The target was a bacterial glycosyltransferase family 2 protein: MDKKTVSLIIPCYNEENNIRFACQEISQVCSKLHHKYEFEALFVDDGSTDNTVLEITQLKKKHPNIELIEFSKNFGKEIATTAGIHNCQGDCCVIIDADMQYPIEKLPEFLDKWEQGNEVVVGIRDKKRQIIL

The starting antibody Fv, with its heavy (H:) and light (L:) chains each numbered sequentially, was: VH: DVQLQESGPSLVKPSQTLSLTCSVTGDSIEGQLWSWIRKFPGNRLEYMGFVFDDDDTYYNPSLKSRISITRDTSKNQYYLDLNSVTTEDTATYYCANLMDGYWGQGTLVTVSA VL: DIVLTQSPATLSVTPGNSVSLSCRASQSVKIRLHWYQQKSHESPRLLIKYSNMRESGIPSRFSGSGSGTDFTLSINSVETEDFGMYFCQQSYNPSPTFGGGTKLEIK

This is the structural model for those sequences.
């Protein structure tokens, strides 16, 4: 049976100090789910002015499943999230805030509900997006 | 069930290296962050550092010149080396996976001449 | 370093009464504040993650609240097994820190 692919969308703006740790936390949760899913991570840099893009570029060297979309200027989290959703390749999309505000440890529960036929909310205009983030 | 167990000497002389082992059972150490924390007399907890995949480490700046945390995935163990100890390094040492809330039982290490 | 200041240092309570323990961070840690219980000669036990997420197996009388710099652990109707030390811990930056603890003791 082919594993389903889950796209993780990580909008970023001036998060140079958080990128490495976000990736480590995401990797820990994903490693527990490796038997069931394939993961890709799509970082969407919202025009950062610090070393955020450099940190992501360094992560890409170690992780072939990481991709980056880089904006020329800041457009806001909603637009960055939308770009991620439109460019992801997975069977579902999960939005993850790079500032580590929302606990990624809920990902397994969320994916279980998705597998049971429940809708996964990936839209931009919903309170649920803030909870997921 | 994941279990962590610290092992190593309970007495170390000043200027020596404190070396501890954490043995992990019930799951692989790969893909997870593995930490060392110590509790001083008087109940103050100090985060010492972690080791992750590909020898990715973080060390508390207060310890950076003296600390090394390593792992051996074939033994499912990770290690603490703390160099040049003084009596102020006397503490109970814990290994832990902080994300999942798994802690070892702790091992008291006394630094005394 | 993000300093976590817990108050009070000691809290005496009669079983059956409710208490609140405070943890204040020197800068915002958003919701990345966690609570532990540690009894004598035991390892820390994780109670609450991310300010208010109760861990599996933790009684419902334990609850957490707060965000930013001010956090509270509440214990409704304290039981005799609840006496011991309580620590907060932040995971907002790469160097987690712990509070100094609150000792919960019988009045």
């Amino acid at each position: 049976m082919d594993k389903k692919t889950v796209s993780l969308i990580i909008p970023c703006y001036n998060e140079e100090n958080n990128i490495r740790f976000a990736c480590q936390e995401i990797s820990q949760v994903c490693s527990k789910l490796h038997h069931k899913y394939e993961f890709e991570a799509l970082f969407v840099d919202d025009g950062s002015t610090d070393n955020t893009v450099l940190e992501i570029t360094q992560l890409k060297k170690k992780h072939p499943n990481i991709e980056l979309i880089e904006f020329s200027k800041n457009f806001g989290k909603e637009i960055a999230t939308t770009a991620g959703i439109h460019n992801c390749q997975g069977d579902c999309c999960v939005i993850i805030d790079a500032d580590m505000q929302y606990p990624i440890e809920k990902l397994p529960e969320f994916l279980d509900k998705w597998e049971q036929g429940n809708e996964v909310v990936v839209g931009i205009r919903d309170k649920k997006r803030q909870i997921i983030l | 069930d994941v279990q962590l167990q610290e092992s190593g000497p309970s007495l170390v002389k000043p200027s020596q290296t404190l070396s501890l082992t954490c043995s992990v059972t019930g799951d692989s150490i790969e893909g997870q962050l593995w930490s060392w924390i110590r509790k001083f007399p008087g109940n103050r907890l100090e985060y010492m550092g972690f080791v992750f995949d590909d020898d990715d480490t973080y060390y508390n700046p207060s310890l950076k010149s003296r600390i090394s945390i390593t792992r051996d995935t074939s033994k499912n163990q990770y290690y603490l080396d703390l160099n040049s100890v003084t009596t102020e390094d006397t503490a109970t040492y814990y290994c832990a996976n902080l994300m999942d809330g798994y802690w070892g039982q702790g091992t008291l290490v006394t630094v005394s001449a | 370093d993000i300093v976590l200041t817990q108050s009070p240092a000691t809290l005496s309570v009669t079983p059956g009464n409710s208490v609140s323990l405070s943890c204040r961070a020197s800068q915002s840690v958003k919701i990345r504040l966690h609570w532990y219980q540690q009894k004598s000669h035991e390892s820390p036990r994780l109670l609450i993650k991310y300010s208010n997420m109760r861990e599996s197996g933790i009684p419902s009388r334990f609850s957490g609240s707060g965000s930013g710099t001010d956090f509270t652990l509440s214990i409704n109707s304290v039981e005799t097994e609840d006496f011991g030390m309580y620590f907060c811990q932040q995971s907002y930056n790469p160097s987690p820190t712990f509070g100094g603890g609150t000792k919960l003791e019988i009045k």

All structures and binding effects here were computed and would need confirming by experiment.

The first variant combined H:L33R, H:G101A and L:K30S. H:L33 had packed against target Q24 (target residues carry no prefix) and hydrogen-bonded to Q28 through its backbone. L:K30 had salt-bridged D99 and touched Q101, while H:G101 had no steady contact. Introducing these substitutions left predicted affinity about unchanged, and the starting design was kept. H:R33 reached F21, hydrogen-bonded to Q24 and paired with E25, but losing the D99 and L:K49–E105 salt bridges may have offset those gains.

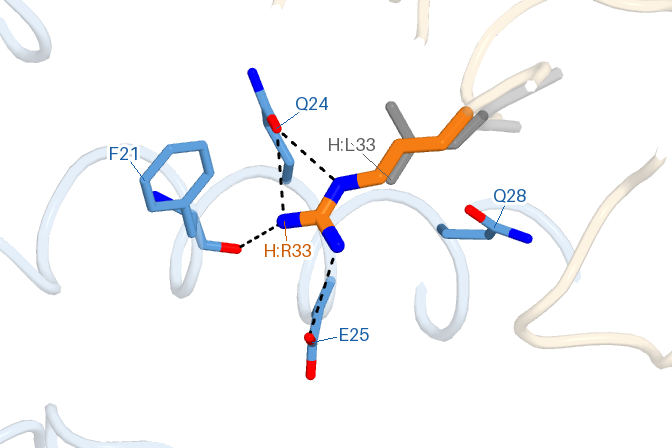
H:L33R beside target F21, Q24, E25 and Q28, with the old side chain gray, the new one orange and target residues blue. Throughout, dashed lines are the polar contacts of just the one model drawn; the text goes by what most predictions agree on, which may be fewer bonds.

Next came L:I31T, L:R32I and L:P94I. L:R32 had salt-bridged E25 and hydrogen-bonded to the M100 backbone, while L:I31 lay against Q101 and L:P94 against F21. This variant was predicted to bind far less strongly than the starting design. All three replacements only grazed the target, and H:F50 lost F21. Isoleucine cannot supply arginine's polar interactions, which probably contributed.

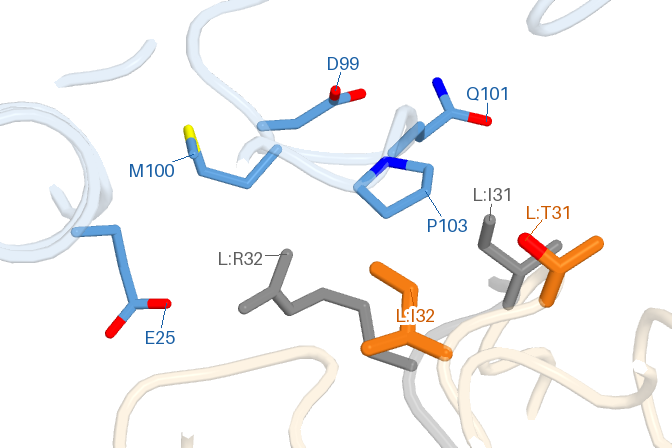
L:R32I and L:I31T near target E25, D99, M100 and Q101.

H:G31E, H:M99F and L:P94F changed a glycine whose backbone bonded to S31, a methionine lying against E25, Q28 and E105, and the proline on F21. Together they greatly hindered modelled binding. No reliable pose emerged, so crowding by the phenylalanines remained only a possible explanation.

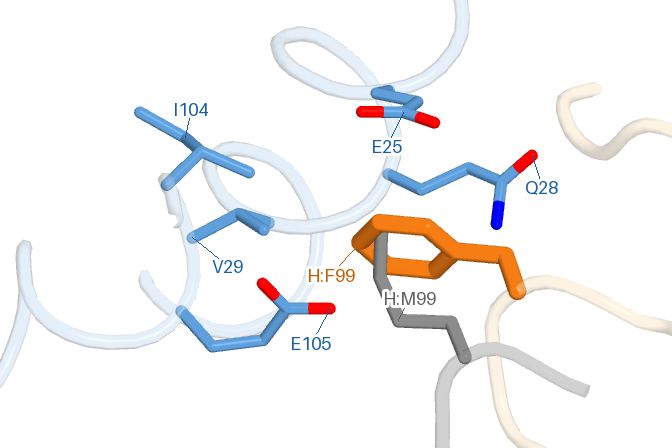
H:M99F among target E25, Q28, V29, I104 and E105.

L:K30R, L:R32N and L:Y50I replaced the salt-bridge partners of D99 and E25, along with a tyrosine that rested on P103 and E105 and hydrogen-bonded to the latter. Against the starting design, predicted binding was much weaker. The complex could not be placed with confidence, perhaps because polar contacts with both E25 and E105 had been removed.

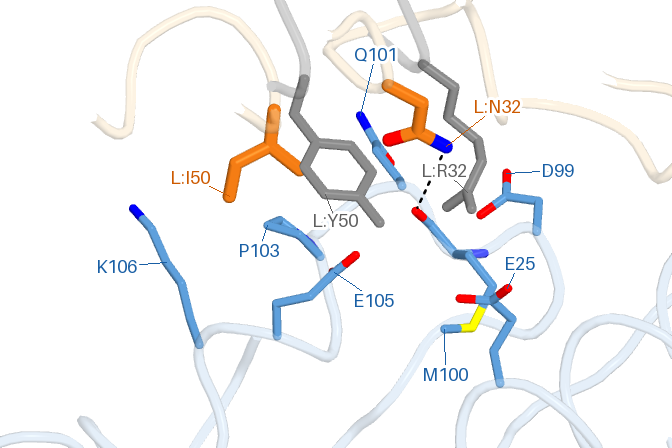
L:Y50I and L:R32N near target E25, M100, P103 and E105.

Another variant joined H:F52L and H:Y58H to L:Y50I. The original rings had, respectively, packed against Q24, brushed R20, and covered P103 and E105. Binding was expected to fall sharply. There was no dependable structure to inspect, although shrinking three aromatic side chains plausibly cost packing surface.

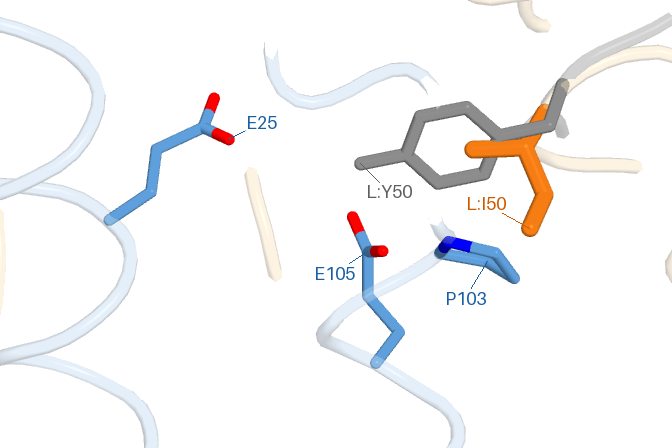
L:Y50I beside target E25, P103 and E105.

H:L33S, H:M99K and L:I31F altered the leucine on Q24, the methionine spanning E25, Q28 and E105, and the isoleucine on Q101. Introducing them greatly decreased predicted affinity. Lysine might seem suited to the nearby glutamates, but no trustworthy pose supported such a pairing or revealed the cause of the loss.

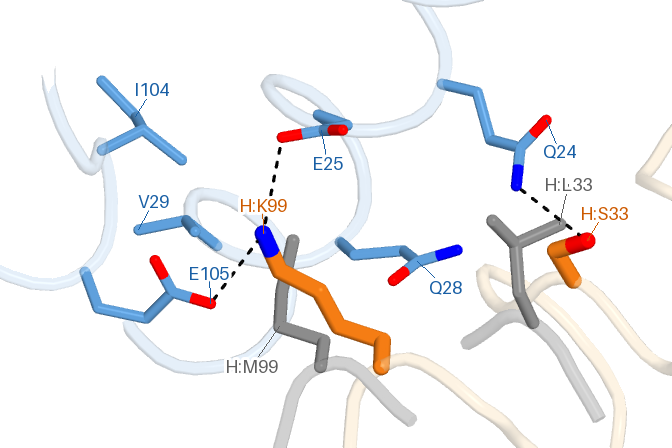
H:M99K and H:L33S near target Q24, E25, Q28 and E105.

H:L33F, H:Y58E and L:Y50G changed the residues that met Q24 and Q28, skimmed R20, and lay over P103 and E105. The variant was computed to bind far less strongly than the starting design. Its placement was uncertain. Removing the whole L:Y50 side chain was a plausible cause, though inseparable from the other changes.

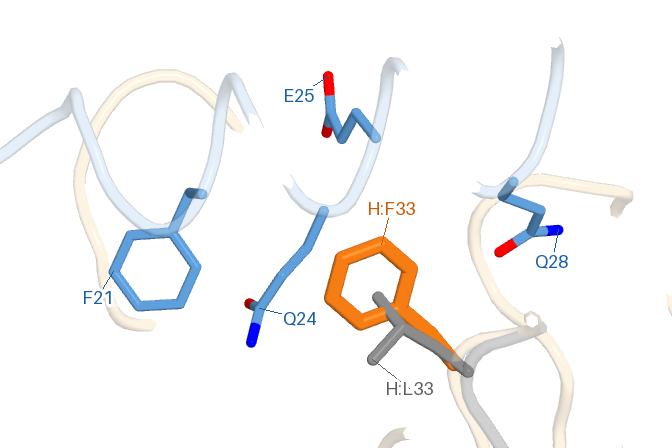
H:L33F beside target F21, Q24, E25 and Q28.

H:T57E, H:M99N and L:Y50K followed. H:T57 had bonded to R20 through its backbone, and the other two residues had both packed against E105. For this binder, the combination severely hindered predicted binding. No convincing pose was found, and polar replacements may have served poorly where methionine and tyrosine had provided packing.

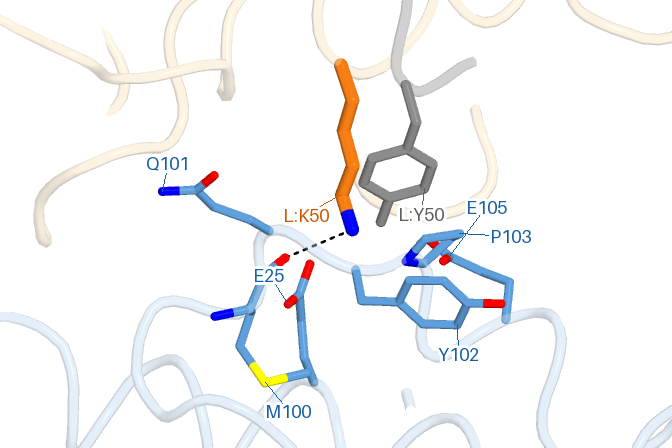
L:Y50K near target M100, Y102, P103 and E105.

H:L33Y, H:D100E and L:I31T enlarged the residue on Q24, lengthened the aspartate paired with K32, and shrank the residue on Q101. Relative to the starting design, modelled binding was far weaker. With the geometry unresolved, contacts could not explain the result.

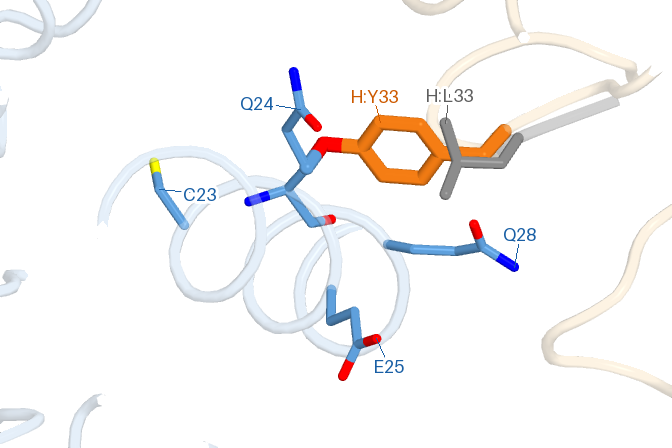
H:L33Y beside target C23, Q24, E25 and Q28.

H:L33K was then tried with H:G101A and L:Y92L. Of the old residues, only H:L33 had steadily touched the target, at Q24 and Q28. Binding was expected to rise, and this became the best design so far, with all three substitutions carried forward. H:K33 kept the backbone bond to Q28, packed against both glutamines and hydrogen-bonded to Q24. Elsewhere H:F52 reached Q28 and L:N93 reached F21, while L:K49 lost its E105 salt bridge. Lysine's flexible stem and polar tip may have suited the glutamines, though the other substitutions, still without steady contacts, could have acted indirectly.

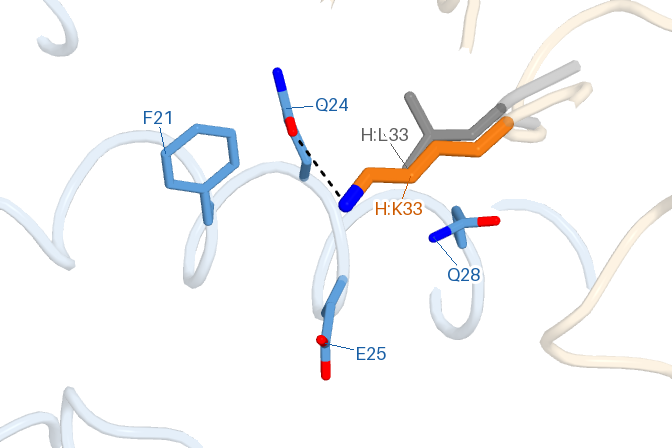
H:L33K beside target F21, Q24, E25 and Q28.

On that background came H:D56L, H:D100E and L:Y50H. H:D56 had salt-bridged R20 and hydrogen-bonded to Q24, H:D100 had paired with K32, and L:Y50 had hydrogen-bonded to E105. Introducing the three decreased predicted affinity. Each new side chain still packed against the target, but those polar bonds disappeared, as did bonds from H:Q32 to Q28 and S31. New interactions, including an H:D55–K62 salt bridge, apparently did not compensate.

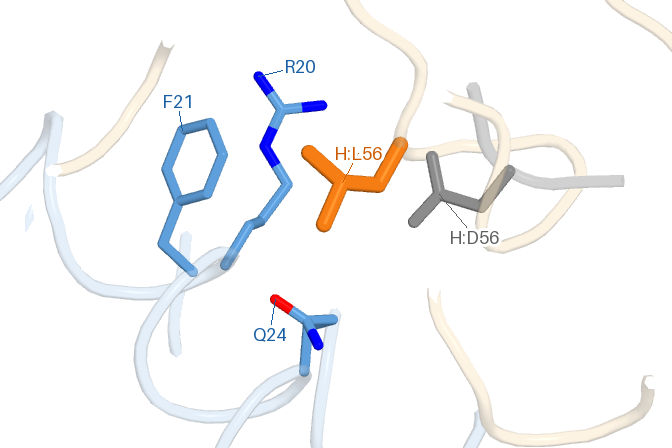
H:D56L beside target R20, F21 and Q24.

H:G31N, H:K33I and H:D54P replaced a glycine that skimmed S27, Q28 and S31, the lysine on Q24 and Q28, and an aspartate with no steady contact. The variant was predicted to bind more strongly than the best design so far and took its place. H:N31 packed against S31, and H:I33 against Q24 and E25 while retaining the backbone bond to Q28. H:N97 and H:D100 gained hydrogen bonds to Q28, although H:Q32 lost its bond to that residue's backbone. H:F52 traded Q28 for S27, and H:M99 lost V29. A closer fit along this target helix was a likely reason, but no single substitution could be credited.

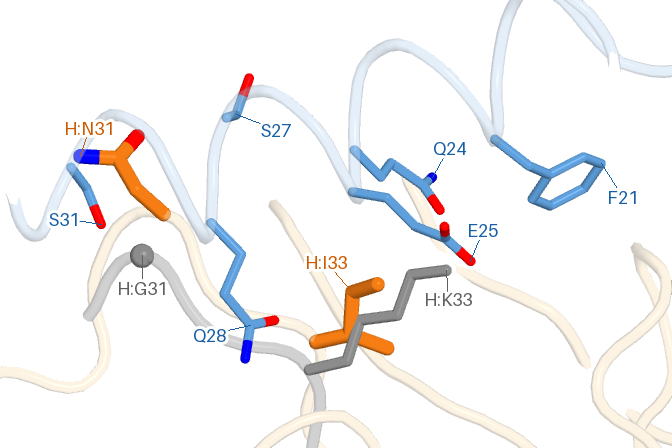
H:K33I and H:G31N near target Q24, E25, S27, Q28 and S31.

That design next received H:Q32S, H:N97Y and L:Y50P. Both heavy-chain residues had contacted Q28, and L:Y50 had engaged P103 and E105. The set strongly hindered computed binding. H:S32 stayed on Q28, but H:Y97 bonded to K32 instead, and L:P50 retained only P103. H:D100 also lost its bond to Q28, and L:M53 left K106. Poorer hydrogen bonding at Q28 and E105 probably outweighed the added contacts.

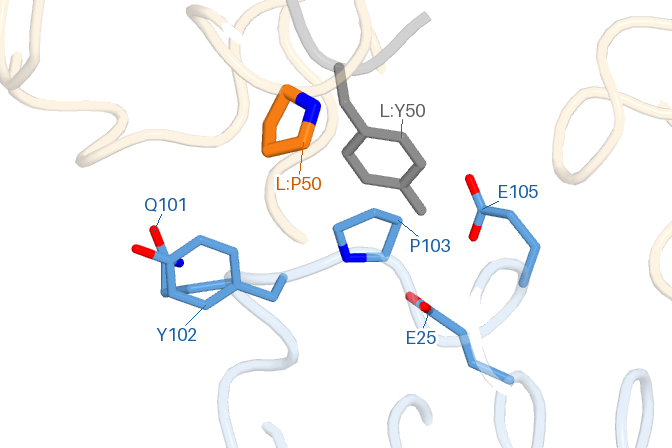
L:Y50P near target Q101, Y102, P103 and E105.

H:I33Q, L:K30S and L:N93T changed the isoleucine on Q24 and E25, the lysine paired with D99, and the asparagine on F21. Compared with the best design so far, predicted binding was weaker. H:Q33 hydrogen-bonded to Q24 and L:S30 to Q101, while L:T93 made no steady contact. These bonds seemed a poor exchange for the lost packing and salt bridge, and H:D100 now sat near the like-charged E105.

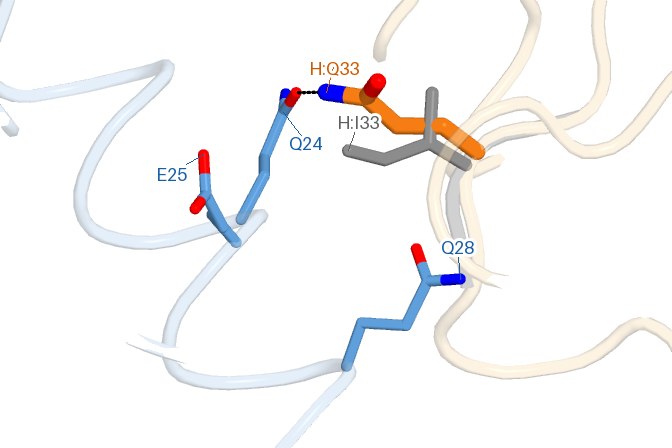
H:I33Q beside target Q24, E25 and Q28.

H:I33K, H:F50L and L:Y50K replaced the same isoleucine, the ring against F21 and Q24, and the ring over P103 and E105. Binding was expected to fall below that of the best design so far. H:K33 salt-bridged E25, and L:K50 kept P103 and bonded to the M100 and Y102 backbones. However, L:K50 lacked the E105 contact and H:L50 merely brushed Q24, suggesting that the new polar bonds could not replace what the rings had supplied.

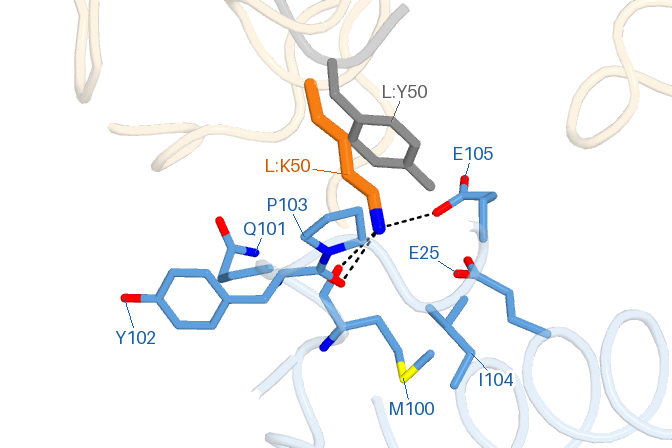
L:Y50K among target M100, Y102, P103 and E105.

The best design overall carried H:G31N, H:L33I, H:D54P, H:G101A and L:Y92L. It was predicted to bind better than the start, with moderate confidence in its interface, and its sequence was: VH: DVQLQESGPSLVKPSQTLSLTCSVTGDSIENQIWSWIRKFPGNRLEYMGFVFDPDDTYYNPSLKSRISITRDTSKNQYYLDLNSVTTEDTATYYCANLMDAYWGQGTLVTVSA VL: DIVLTQSPATLSVTPGNSVSLSCRASQSVKIRLHWYQQKSHESPRLLIKYSNMRESGIPSRFSGSGSGTDFTLSINSVETEDFGMYFCQQSLNPSPTFGGGTKLEIK

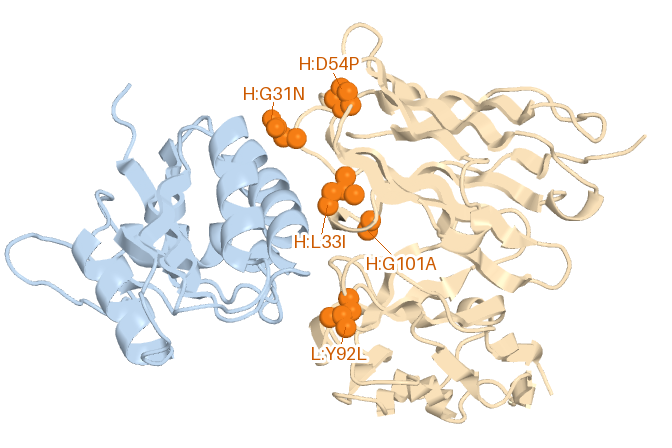
The final complex, with the target pale blue, the binder pale orange and side chains that differ from the start as orange spheres.

Overall, the predictions favored packing along the target helix from R20 to K32, secured by specific polar bonds. That meant aromatic H:F50 against F21 and Q24, H:F52 against Q24 and S27, aspartates at H:56 and H:100 for R20 and K32, and hydrogen bonds to Q28 from H:N97, H:D100 and the H:33 backbone. Isoleucine occupied H:33 in the best design, and lysine and arginine also appeared workable. On the light chain, the favored designs kept positive L:K30 and L:R32 opposite D99 and E25, and tyrosine at L:50 to cover P103 and hydrogen-bond to E105.

Because substitutions always came in groups, these preferences remained inferences. The predictions disfavored every variant that replaced L:Y50, L:R32, L:P94 or the flexible, nonpolar H:M99, lengthened H:D100, or put an aromatic ring at H:33. They also argued against giving up established packing or salt bridges to gain polar contacts elsewhere.